# Antibody substitutions against a YCII-related domain-containing protein from Nocardioides

Target sequence (residues cited without a prefix): MNFLLLLGGPDHHDRWDALSKDERDQAHADFIAFEKALVERGTRLAGDAVGRPETARTIHTDGTVTEGPFAESVEQLGGFILIDVPTIDDATELADLLPKRFATEIRPCLEVKLS

Starting antibody Fv (heavy chain H: and light chain L:, each numbered sequentially): VH: QVQLQQSGADLVRPGASVKLSCTASGFSKYDNLMHWVKQRPEQGLEWIGRINLNTGRKKYAPKFQDKATLTADTSSNTAYLQLSSLTSEDTAVYYCGRNWSLESWGQGTTLTVSS VL: DIVMTQSQKLMSTSVGDRVSITCKASQIVTNKLAWYQQKPGQSPKPLIYLASKRNTGVPDRFTGSGSGTDFTLTINNVQSDDLADYFCLQYYTDPYTFGAGTKLELK

Modelled complex:
């Protein structure tokens, strides 16, 4: 099954920018540990860090376009990882290896086919 | 390098309970899972379940769900397998193992259930 | 539960031979298959993970192949130290399930 991992938290980008070198190095090591464990249980399909909320554009349902994300939230999206593992419990066990500084939302994908 | 040290051989009576231990020295950077496996000559190897040493989250094989209880002490990196209502069918060698693919195994603990 | 079948319980071989040990899964397990070696009185020794990747310290004469349901452990140039029990494990889904094993002995 495919799962979308959404990483972020309150003031995510400001908190990330404030990390020391050692704290960034530990976060990088945590991502490497996650990737290695993921390959043993499943597959990494995609992932990336995303820009600050003010860099977003939203096309609303009435067709208007605004700068910023479509939902106001204290929680900011910092990145995503798309994975394929057997169950949501597997995704949860793997996500525990991600840096504790992130909140991680685990969302099952519906795998809709458009052809 | 992960080293797994298991508790010594045990001889117990039917109807009793026993608690086997497995202590990890050195850390796997890639997950916190400890698995338990039962081996009997006629039945081969059977996976009992796993526990996350940091969070205490656990998973059981269905056939062991009413026989086995997995616990962990995070401060000592020790996992425990408790077996209840012992019968002669519980006479076996019990192994602990680390990581999703069981890349490290303990030395085994021989349990003998005899009247 | 996924049943792992090793159809050969015993295989006789000679030093220098090439031996192939098979393992068949009752359902697709992708490449989440491992192979182990076990000698009497010892714990299992990991050989192969992800169907084809050698664990650290495993000689090149051990190779794993296959995916999905049909898997093979091949031992080239068999040594006397390779005489042991060999078994597979699927770790694709819970519960983990093992093959019953194939004993390799000297002719």

All structures and binding changes here come from a computer model's assessment of predicted interfaces, not from measurement.

## H:Asn52→Arg and L:Tyr92→Gln

What happens with arginine at H:52 and glutamine at L:92?

Predicted binding is greatly reduced, and the starting design remains the baseline. H:Asn52 hydrogen-bonds to Glu93 there, while L:Tyr92 only grazes Arg41 and Pro86. The mutant cannot be placed reliably. Another arginine beside H:Arg50 and H:Arg57 may crowd CDR-H2, but either substitution could be responsible.

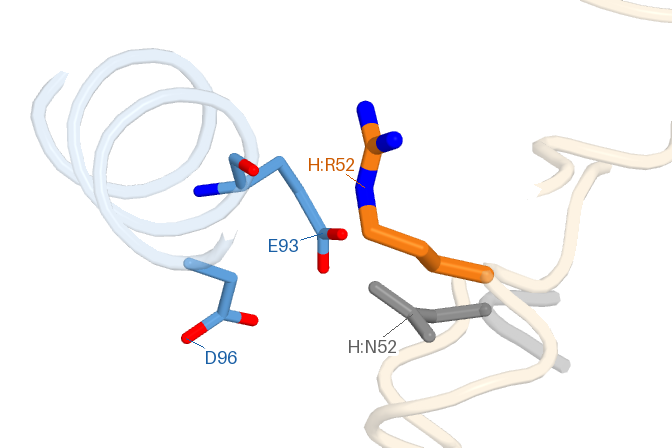
H:Asn52→Arg, overlaid on the baseline pose near Glu93 and Asp96, with the old side chain gray, the new one orange and target residues blue. Each close-up shows one of several predicted models, with close polar atoms joined by dashes; the description keeps to bonds found in a majority of the models.

## H:Arg50→His, H:Asn52→Asp, H:Arg57→Lys and L:Tyr92→Phe

How do three CDR-H2 substitutions fare together with phenylalanine at L:92?

Predicted affinity decreases sharply, leaving no dependable pose, so none is kept. In the baseline, H:Arg50 forms a salt bridge with Asp90, and H:Arg57 with Glu93 and Asp96. Histidine is mostly uncharged, and aspartate replaces a hydrogen-bond partner of Glu93 with a like charge. A less positive loop probably suits this acidic helix poorly.

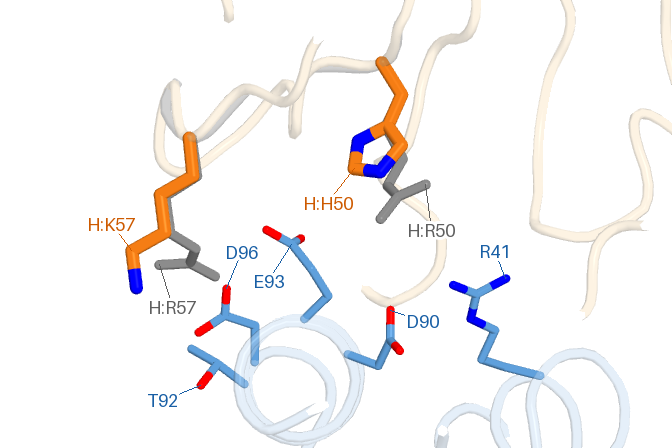
H:Arg57→Lys and H:Arg50→His, overlaid on the baseline pose near Arg41, Asp90, Glu93 and Asp96.

## H:Asn99→Arg and L:Tyr96→Arg

What does an arginine in each CDR3 do?

Computed binding goes down steeply, and the pair is dropped. H:Asn99 sits at the fringe of Glu40, and L:Tyr96 at the fringe of Arg41. The mutant's placement is too uncertain to read, though repulsion between L:Arg96 and Arg41 is plausible.

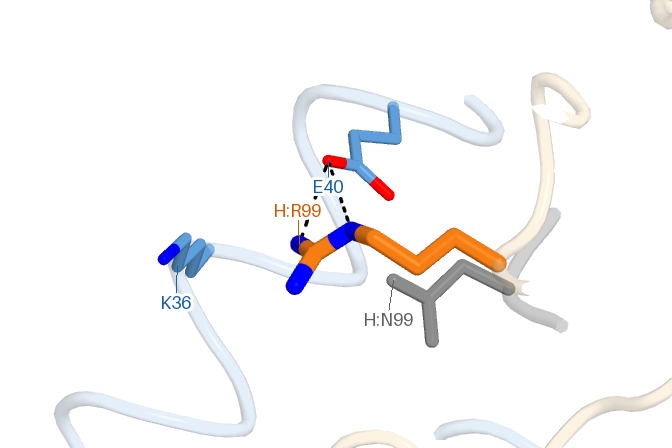
H:Asn99→Arg with target Lys36 and Glu40.

## L:Leu50→Thr and L:Tyr92→Asn

What if L:50 and L:92 become smaller and more polar?

This mutant is expected to be a weaker binder, so the baseline stands. L:Leu50 only brushes Val39 and Glu40, and L:Tyr92 does the same to Arg41 and Pro86. With such light contacts and no trustworthy new pose, the loss is unexplained.

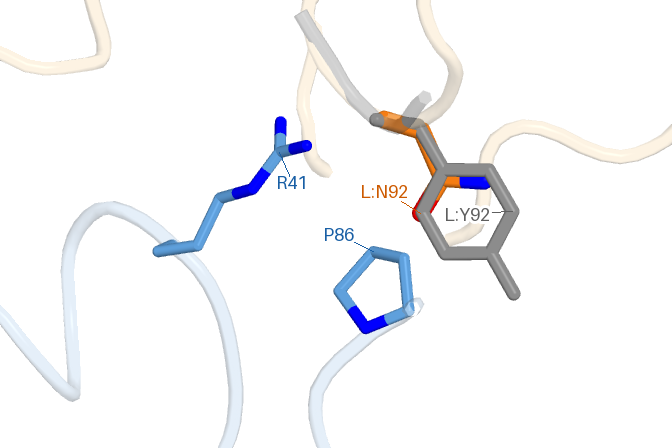
L:Tyr92→Asn with target Arg41 and Pro86.

## H:Tyr30→Phe, H:Asp31→Tyr, H:Ser101→Thr and L:Thr93→Ile

How does the model respond to four more hydrophobic side chains?

Predicted binding is improved, and this mutant becomes the baseline. H:Phe30 adds Ile32 to the tyrosine's contacts with Ala33 and Lys36. Where aspartate hardly reached Leu97, H:Tyr31 lies against Lys36, Ala37 and Leu97 and hydrogen-bonds to Glu40. H:Thr101 now rests on Glu40, and L:Ile93 on Pro86.

Meanwhile, H:Arg50 switches from Asp90 to Glu93, which H:Asn52 and H:Arg57 release. Better coverage of nonpolar surface probably drives the gain, though no single substitution can be credited from this mutant.

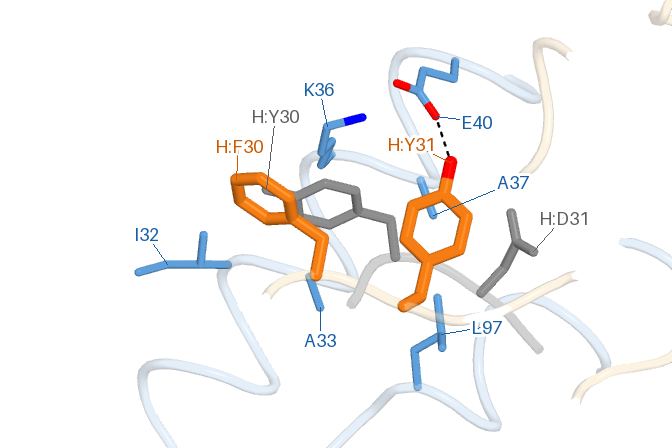
H:Tyr30→Phe and H:Asp31→Tyr with target Ile32, Ala33, Lys36, Ala37, Glu40 and Leu97.

## L:Tyr91→Thr

Does it matter whether L:91 is tyrosine or threonine?

Predicted binding is essentially unchanged, and the baseline keeps tyrosine. Both residues hydrogen-bond to Arg41 through their own backbone, which likely makes the ring dispensable.

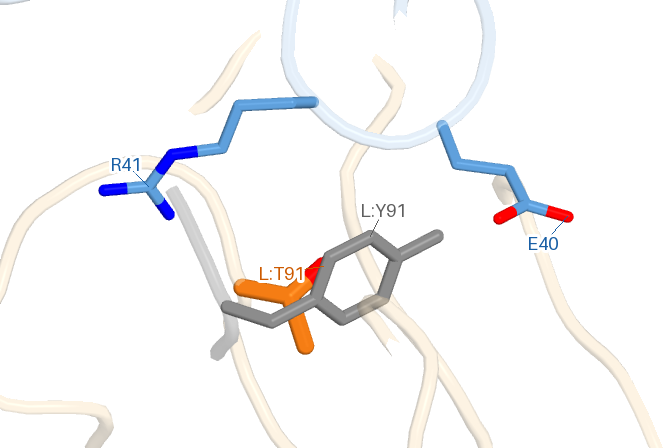
L:Tyr91→Thr with target Glu40 and Arg41.

## H:Asn52→Ser and H:Thr55→Ser

What comes of serines at H:52 and H:55?

Predicted affinity increases, and both are carried forward. H:52 has no stable contact before or after. H:Thr55 only skims Asp96 and Lys100, whereas H:Ser55 sits against Asp96 and hydrogen-bonds to it, and neighboring H:Asn54 settles on Leu97. The smaller side chains may let CDR-H2 approach the helix more closely.

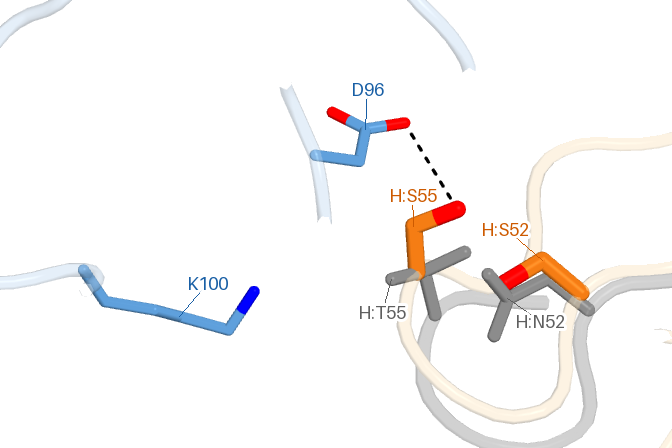
H:Thr55→Ser and H:Asn52→Ser with target Asp96 and Lys100.

## H:Phe30→Tyr, H:Tyr31→Asp, H:Thr101→Ser and L:Tyr91→Thr

What if H:30, H:31 and H:101 revert while L:91 becomes threonine?

The combination is predicted to weaken binding and is set aside. H:Tyr30 gives up Ile32, and H:Asp31 holds none of the tyrosine's contacts. H:Ser101 trades packing on Glu40 for a hydrogen bond, while L:Thr91 keeps the backbone bond to Arg41. H:Asn54 and H:Ser55 also lose their packing, and H:Glu103 its salt bridge to Lys36. The looser heavy-chain fit is the likely cause.

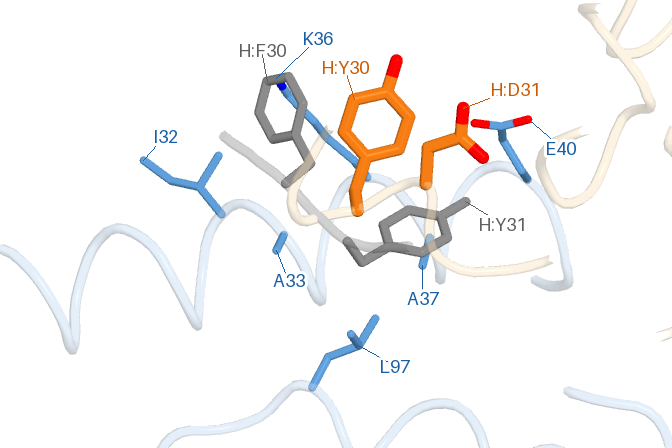
H:Phe30→Tyr and H:Tyr31→Asp with target Ile32, Ala33, Lys36, Ala37, Glu40 and Leu97.

## H:Thr101→Ile and L:Asp94→Gly

How does isoleucine at H:101 combine with glycine at L:94?

Computed binding falls a long way, and the baseline stays. No reliable pose emerges. Glycine cannot reproduce the salt bridge from L:Asp94 to Arg41, and isoleucine puts a wholly nonpolar group where threonine met Glu40. Either could hurt.

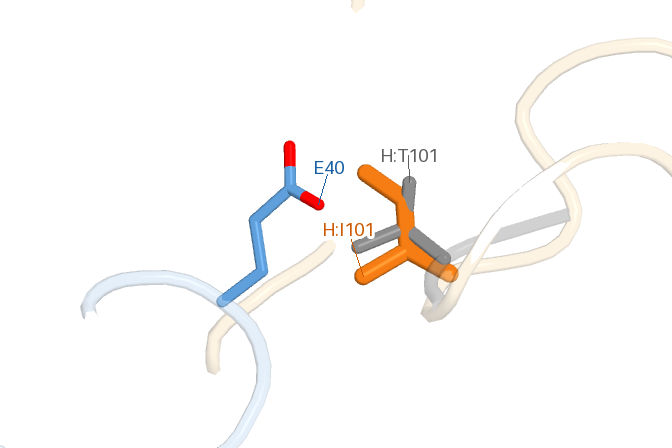
H:Thr101→Ile with target Glu40.

## H:Tyr31→Asp

What does aspartate at H:31 do by itself?

Predicted binding is reduced, so tyrosine stays. Aspartate forms a salt bridge with Lys36 but brings its negative charge close to Glu40. The ring's packing on Lys36, Ala37 and Leu97 disappears along with its hydrogen bond to Glu40, and H:Asn54 leaves Leu97. An exposed ion pair apparently cannot replace that fit.

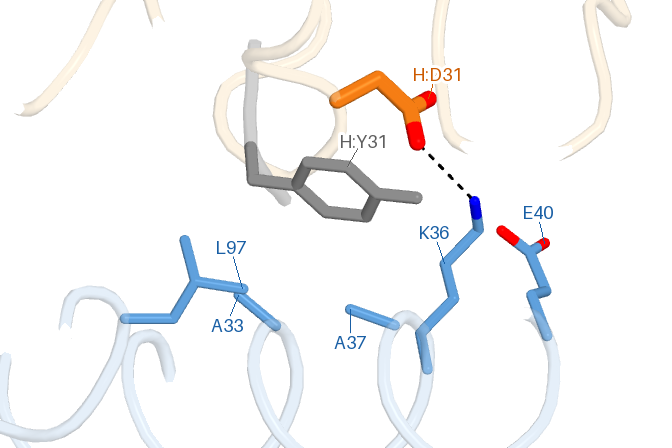
H:Tyr31→Asp with target Ala33, Lys36, Ala37, Glu40 and Leu97.

## L:Tyr92→Arg

How does arginine compare with tyrosine at L:92?

It is predicted to strengthen binding and enters the baseline. This CDR-L3 position still leans on Pro86, and its backbone now hydrogen-bonds to Arg41. A long, flexible side chain may let the loop seat better, and its charge may suit nearby Asp84.

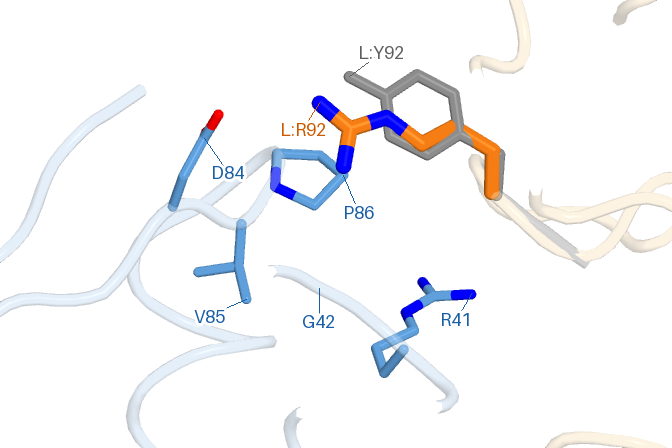
L:Tyr92→Arg with target Arg41, Gly42, Asp84, Val85 and Pro86.

## H:Ser28→Thr and L:Tyr91→Thr

What is the effect of threonines at H:28 and L:91?

Computed binding goes up, and both join the baseline. H:28 makes no lasting contact in either form, and L:91 retains its backbone bond to Arg41, so direct contacts do not explain the gain. Elsewhere, L:Leu50 now presses on Glu40 and L:Arg92 on Val85, suggesting an indirect adjustment.

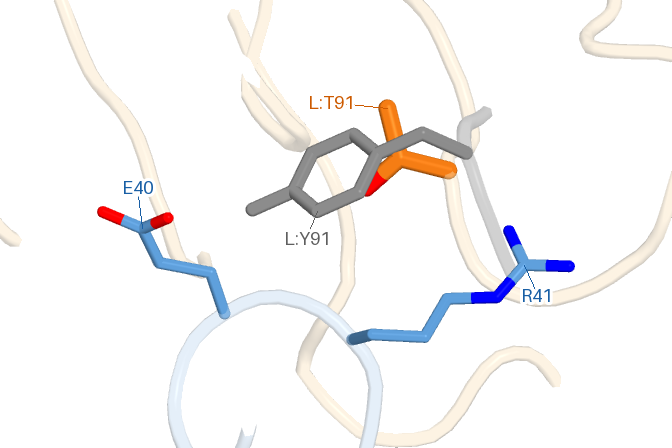
L:Tyr91→Thr with target Glu40 and Arg41.

## L:Leu50→Ser and L:Tyr96→Arg

Where do serine at L:50 and arginine at L:96 lead?

The mutant is expected to be a much weaker binder and is discarded. Serine loses leucine's packing on Glu40, and arginine loses tyrosine's faint contact with Arg41. H:Trp100 gains a hydrogen bond to the Glu40 backbone but leaves Ala37 and Glu93, and H:Ser55 loses its bond to Asp96. The disturbance thus reaches the heavy chain.

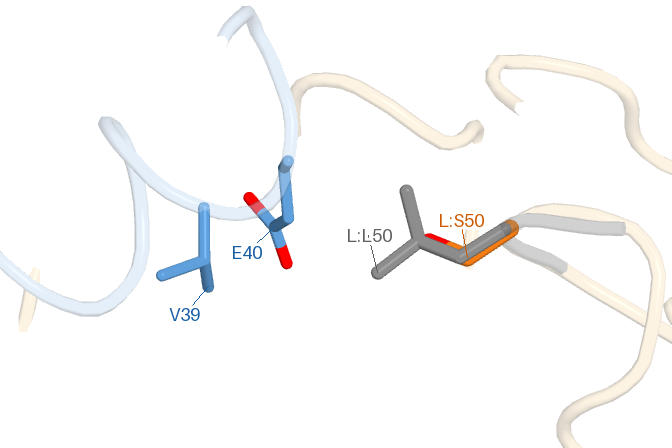
L:Leu50→Ser with target Val39 and Glu40.

## L:Arg92→Pro

What changes with proline at L:92?

Predicted affinity decreases greatly, so arginine is retained. In this baseline, L:Arg92 forms a salt bridge with Asp84, hydrogen-bonds to that residue's backbone, covers Val85 and Pro86, and bonds to Arg41 through its own backbone. Proline merely grazes Arg41 and Pro86, and L:Leu50 slips off Glu40. Proline's short reach, rigidity and lack of charge could all contribute.

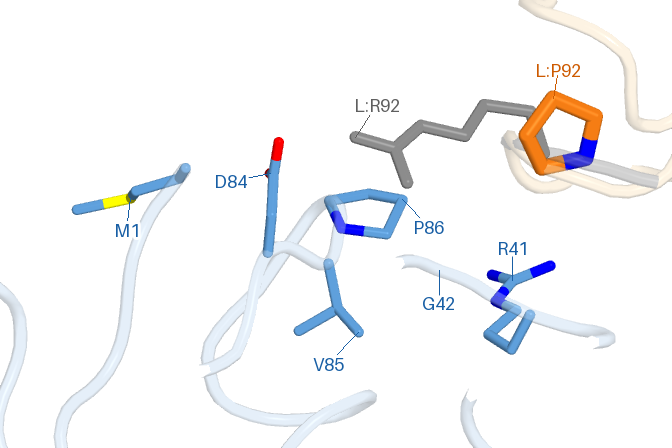
L:Arg92→Pro with target Arg41, Asp84, Val85 and Pro86.

## L:Tyr96→Arg

What does arginine at L:96 do alone?

Predicted binding is severely reduced, and the baseline is kept. Tyrosine lightly touches Arg41, while arginine finds no stable target partner. Again H:Trp100 leaves Ala37 and Glu93, and H:Ser55 loses its bond to Asp96. A positive charge near Arg41 probably unsettles the interface, and may account for much of the loss in both earlier mutants carrying it.

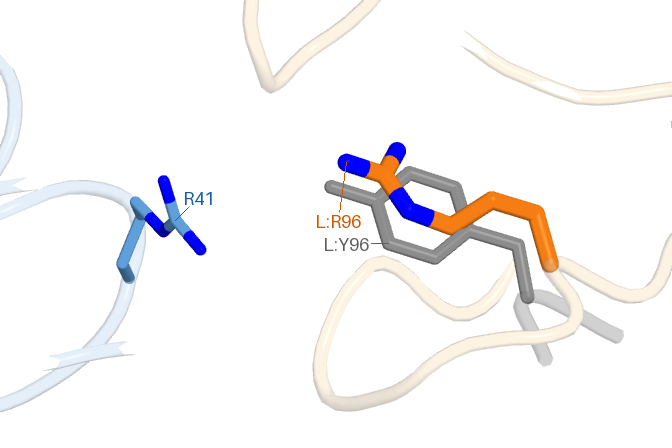
L:Tyr96→Arg with target Arg41.

## H:Tyr31→Met, L:Arg92→Tyr, L:Ile93→Glu and L:Tyr96→Trp

How does methionine at H:31 fare with three CDR-L3 substitutions?

Computed binding goes down heavily, and none is adopted. The antibody shifts on the target. H:Met31 lies on Glu93 and Leu97, giving up Ala37 and Glu40. L:Tyr92 keeps only Pro86, and neither L:Glu93 nor L:Trp96 holds a contact.

H:Leu33, H:Ser52 and H:Arg57 now engage Glu93, but H:Arg50 loses it and H:Phe30 leaves Ile32. The new contacts seemingly cannot offset the weakened hold of CDR-H1 and CDR-L3.

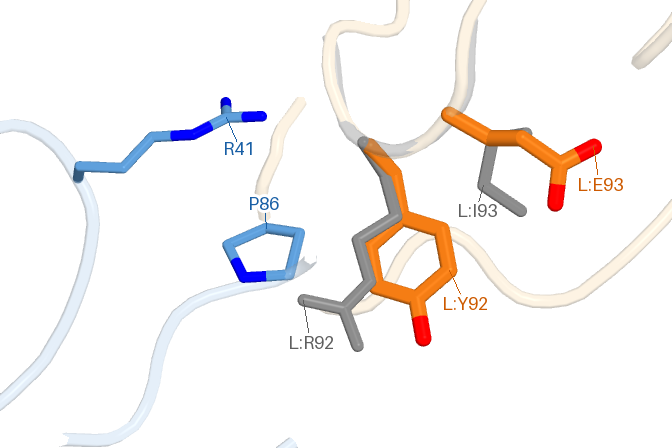
L:Arg92→Tyr and L:Ile93→Glu near Arg41 and Pro86, with the baseline antibody overlaid on the new pose.

## L:Tyr96→Asn

How does asparagine behave at L:96?

Predicted binding is about unchanged, and tyrosine remains. Asparagine skims Arg41 just as the ring does. H:Tyr31 gains packing on Lys36, while H:Trp100 loses Glu93 and Leu94, and H:Glu103 its salt bridge to Lys36. Since a small neutral residue is tolerated, arginine's penalty probably reflects its charge or length more than the missing ring.

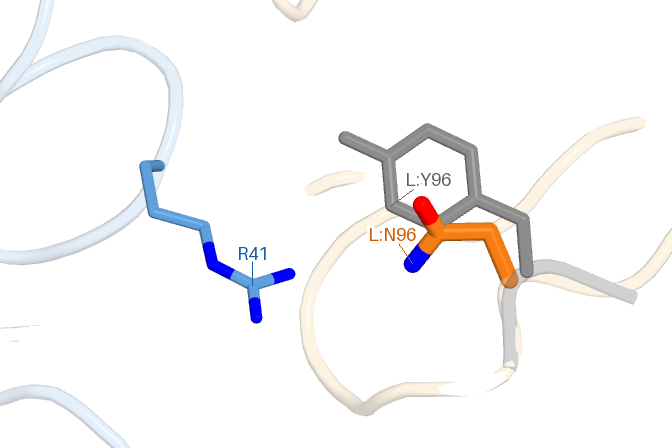
L:Tyr96→Asn with target Arg41.

## H:Phe30→Tyr, H:Tyr31→Glu, H:Asn32→Ile and L:Arg92→Tyr

What follows from three CDR-H1 substitutions plus tyrosine at L:92?

Together they are predicted to weaken binding greatly, so the baseline holds. H:Tyr30 retains only Ala33, H:Glu31 loses the ring's contacts, and H:32 stays out of contact. H:Asn54 also leaves Leu97. L:Tyr92 keeps Pro86 and the backbone bond to Arg41 but gives up Asp84 and Val85. Losses on both chains probably add up.

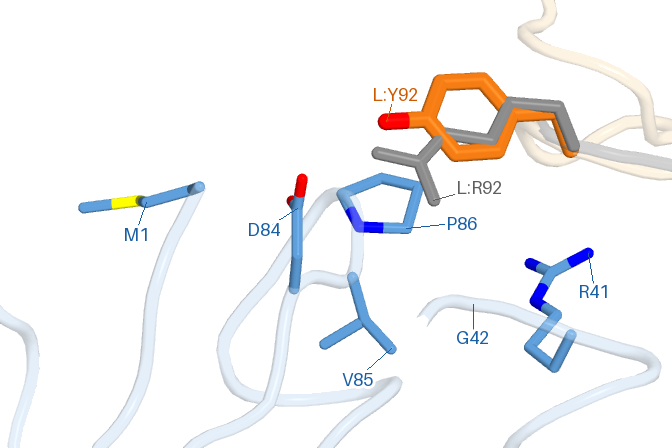
L:Arg92→Tyr with target Arg41, Asp84, Val85 and Pro86.

## The best design and what the target favors

The best design is the baseline reached with H:Ser28→Thr and L:Tyr91→Thr. It also carries H:Phe30, H:Tyr31, H:Ser52, H:Ser55, H:Thr101, L:Arg92 and L:Ile93. Its interface is modelled with confidence, and its predicted binding is far stronger than that of the starting design.

Its sequence is: VH: QVQLQQSGADLVRPGASVKLSCTASGFTKFYNLMHWVKQRPEQGLEWIGRISLNSGRKKYAPKFQDKATLTADTSSNTAYLQLSSLTSEDTAVYYCGRNWTLESWGQGTTLTVSS VL: DIVMTQSQKLMSTSVGDRVSITCKASQIVTNKLAWYQQKPGQSPKPLIYLASKRNTGVPDRFTGSGSGTDFTLTINNVQSDDLADYFCLQTRIDPYTFGAGTKLELK

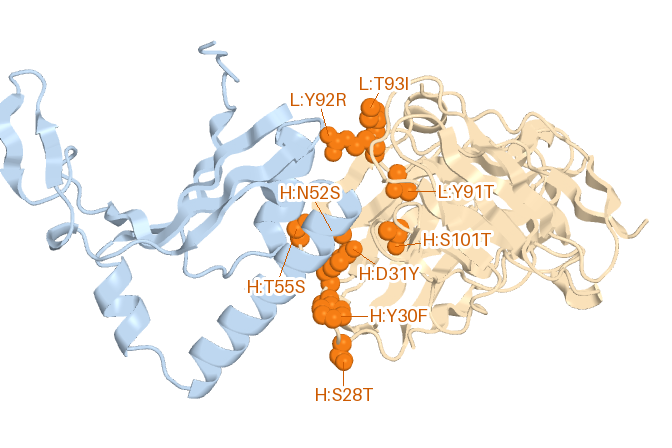
The whole complex, with the target pale blue, the antibody pale orange and side chains that differ from the start as orange spheres.

Across the target's two contacted helices, the predictions favor aromatic side chains. H:Phe30 covers Ile32, Ala33 and Lys36, while H:Tyr31 spans Ala37 and Leu97 and offers a hydroxyl to Glu40. H:Trp100, never varied, lies across both helices.

Along the acidic face formed by Asp89, Glu93 and Asp96, the favored design keeps positive H:Lys59, H:Arg50 and H:Arg57, with small serines at H:52 and H:55.

Around Arg41, it uses negative L:Asp94 and backbone hydrogen bonds from L:91 and L:92, with L:Lys32 bonding to the backbone of Val39 and Gly42. Arginine is preferred at L:92, where it reaches Asp84, Val85 and Pro86, and nonpolar L:Ile93 helps cover Pro86. L:96 accepts neutral tyrosine or asparagine.

The predictions argue most clearly against aspartate at H:31, proline at L:92 and arginine at L:96, each tested alone. Removing charge from H:50 or L:94 also looks risky, though that evidence comes only from combined substitutions.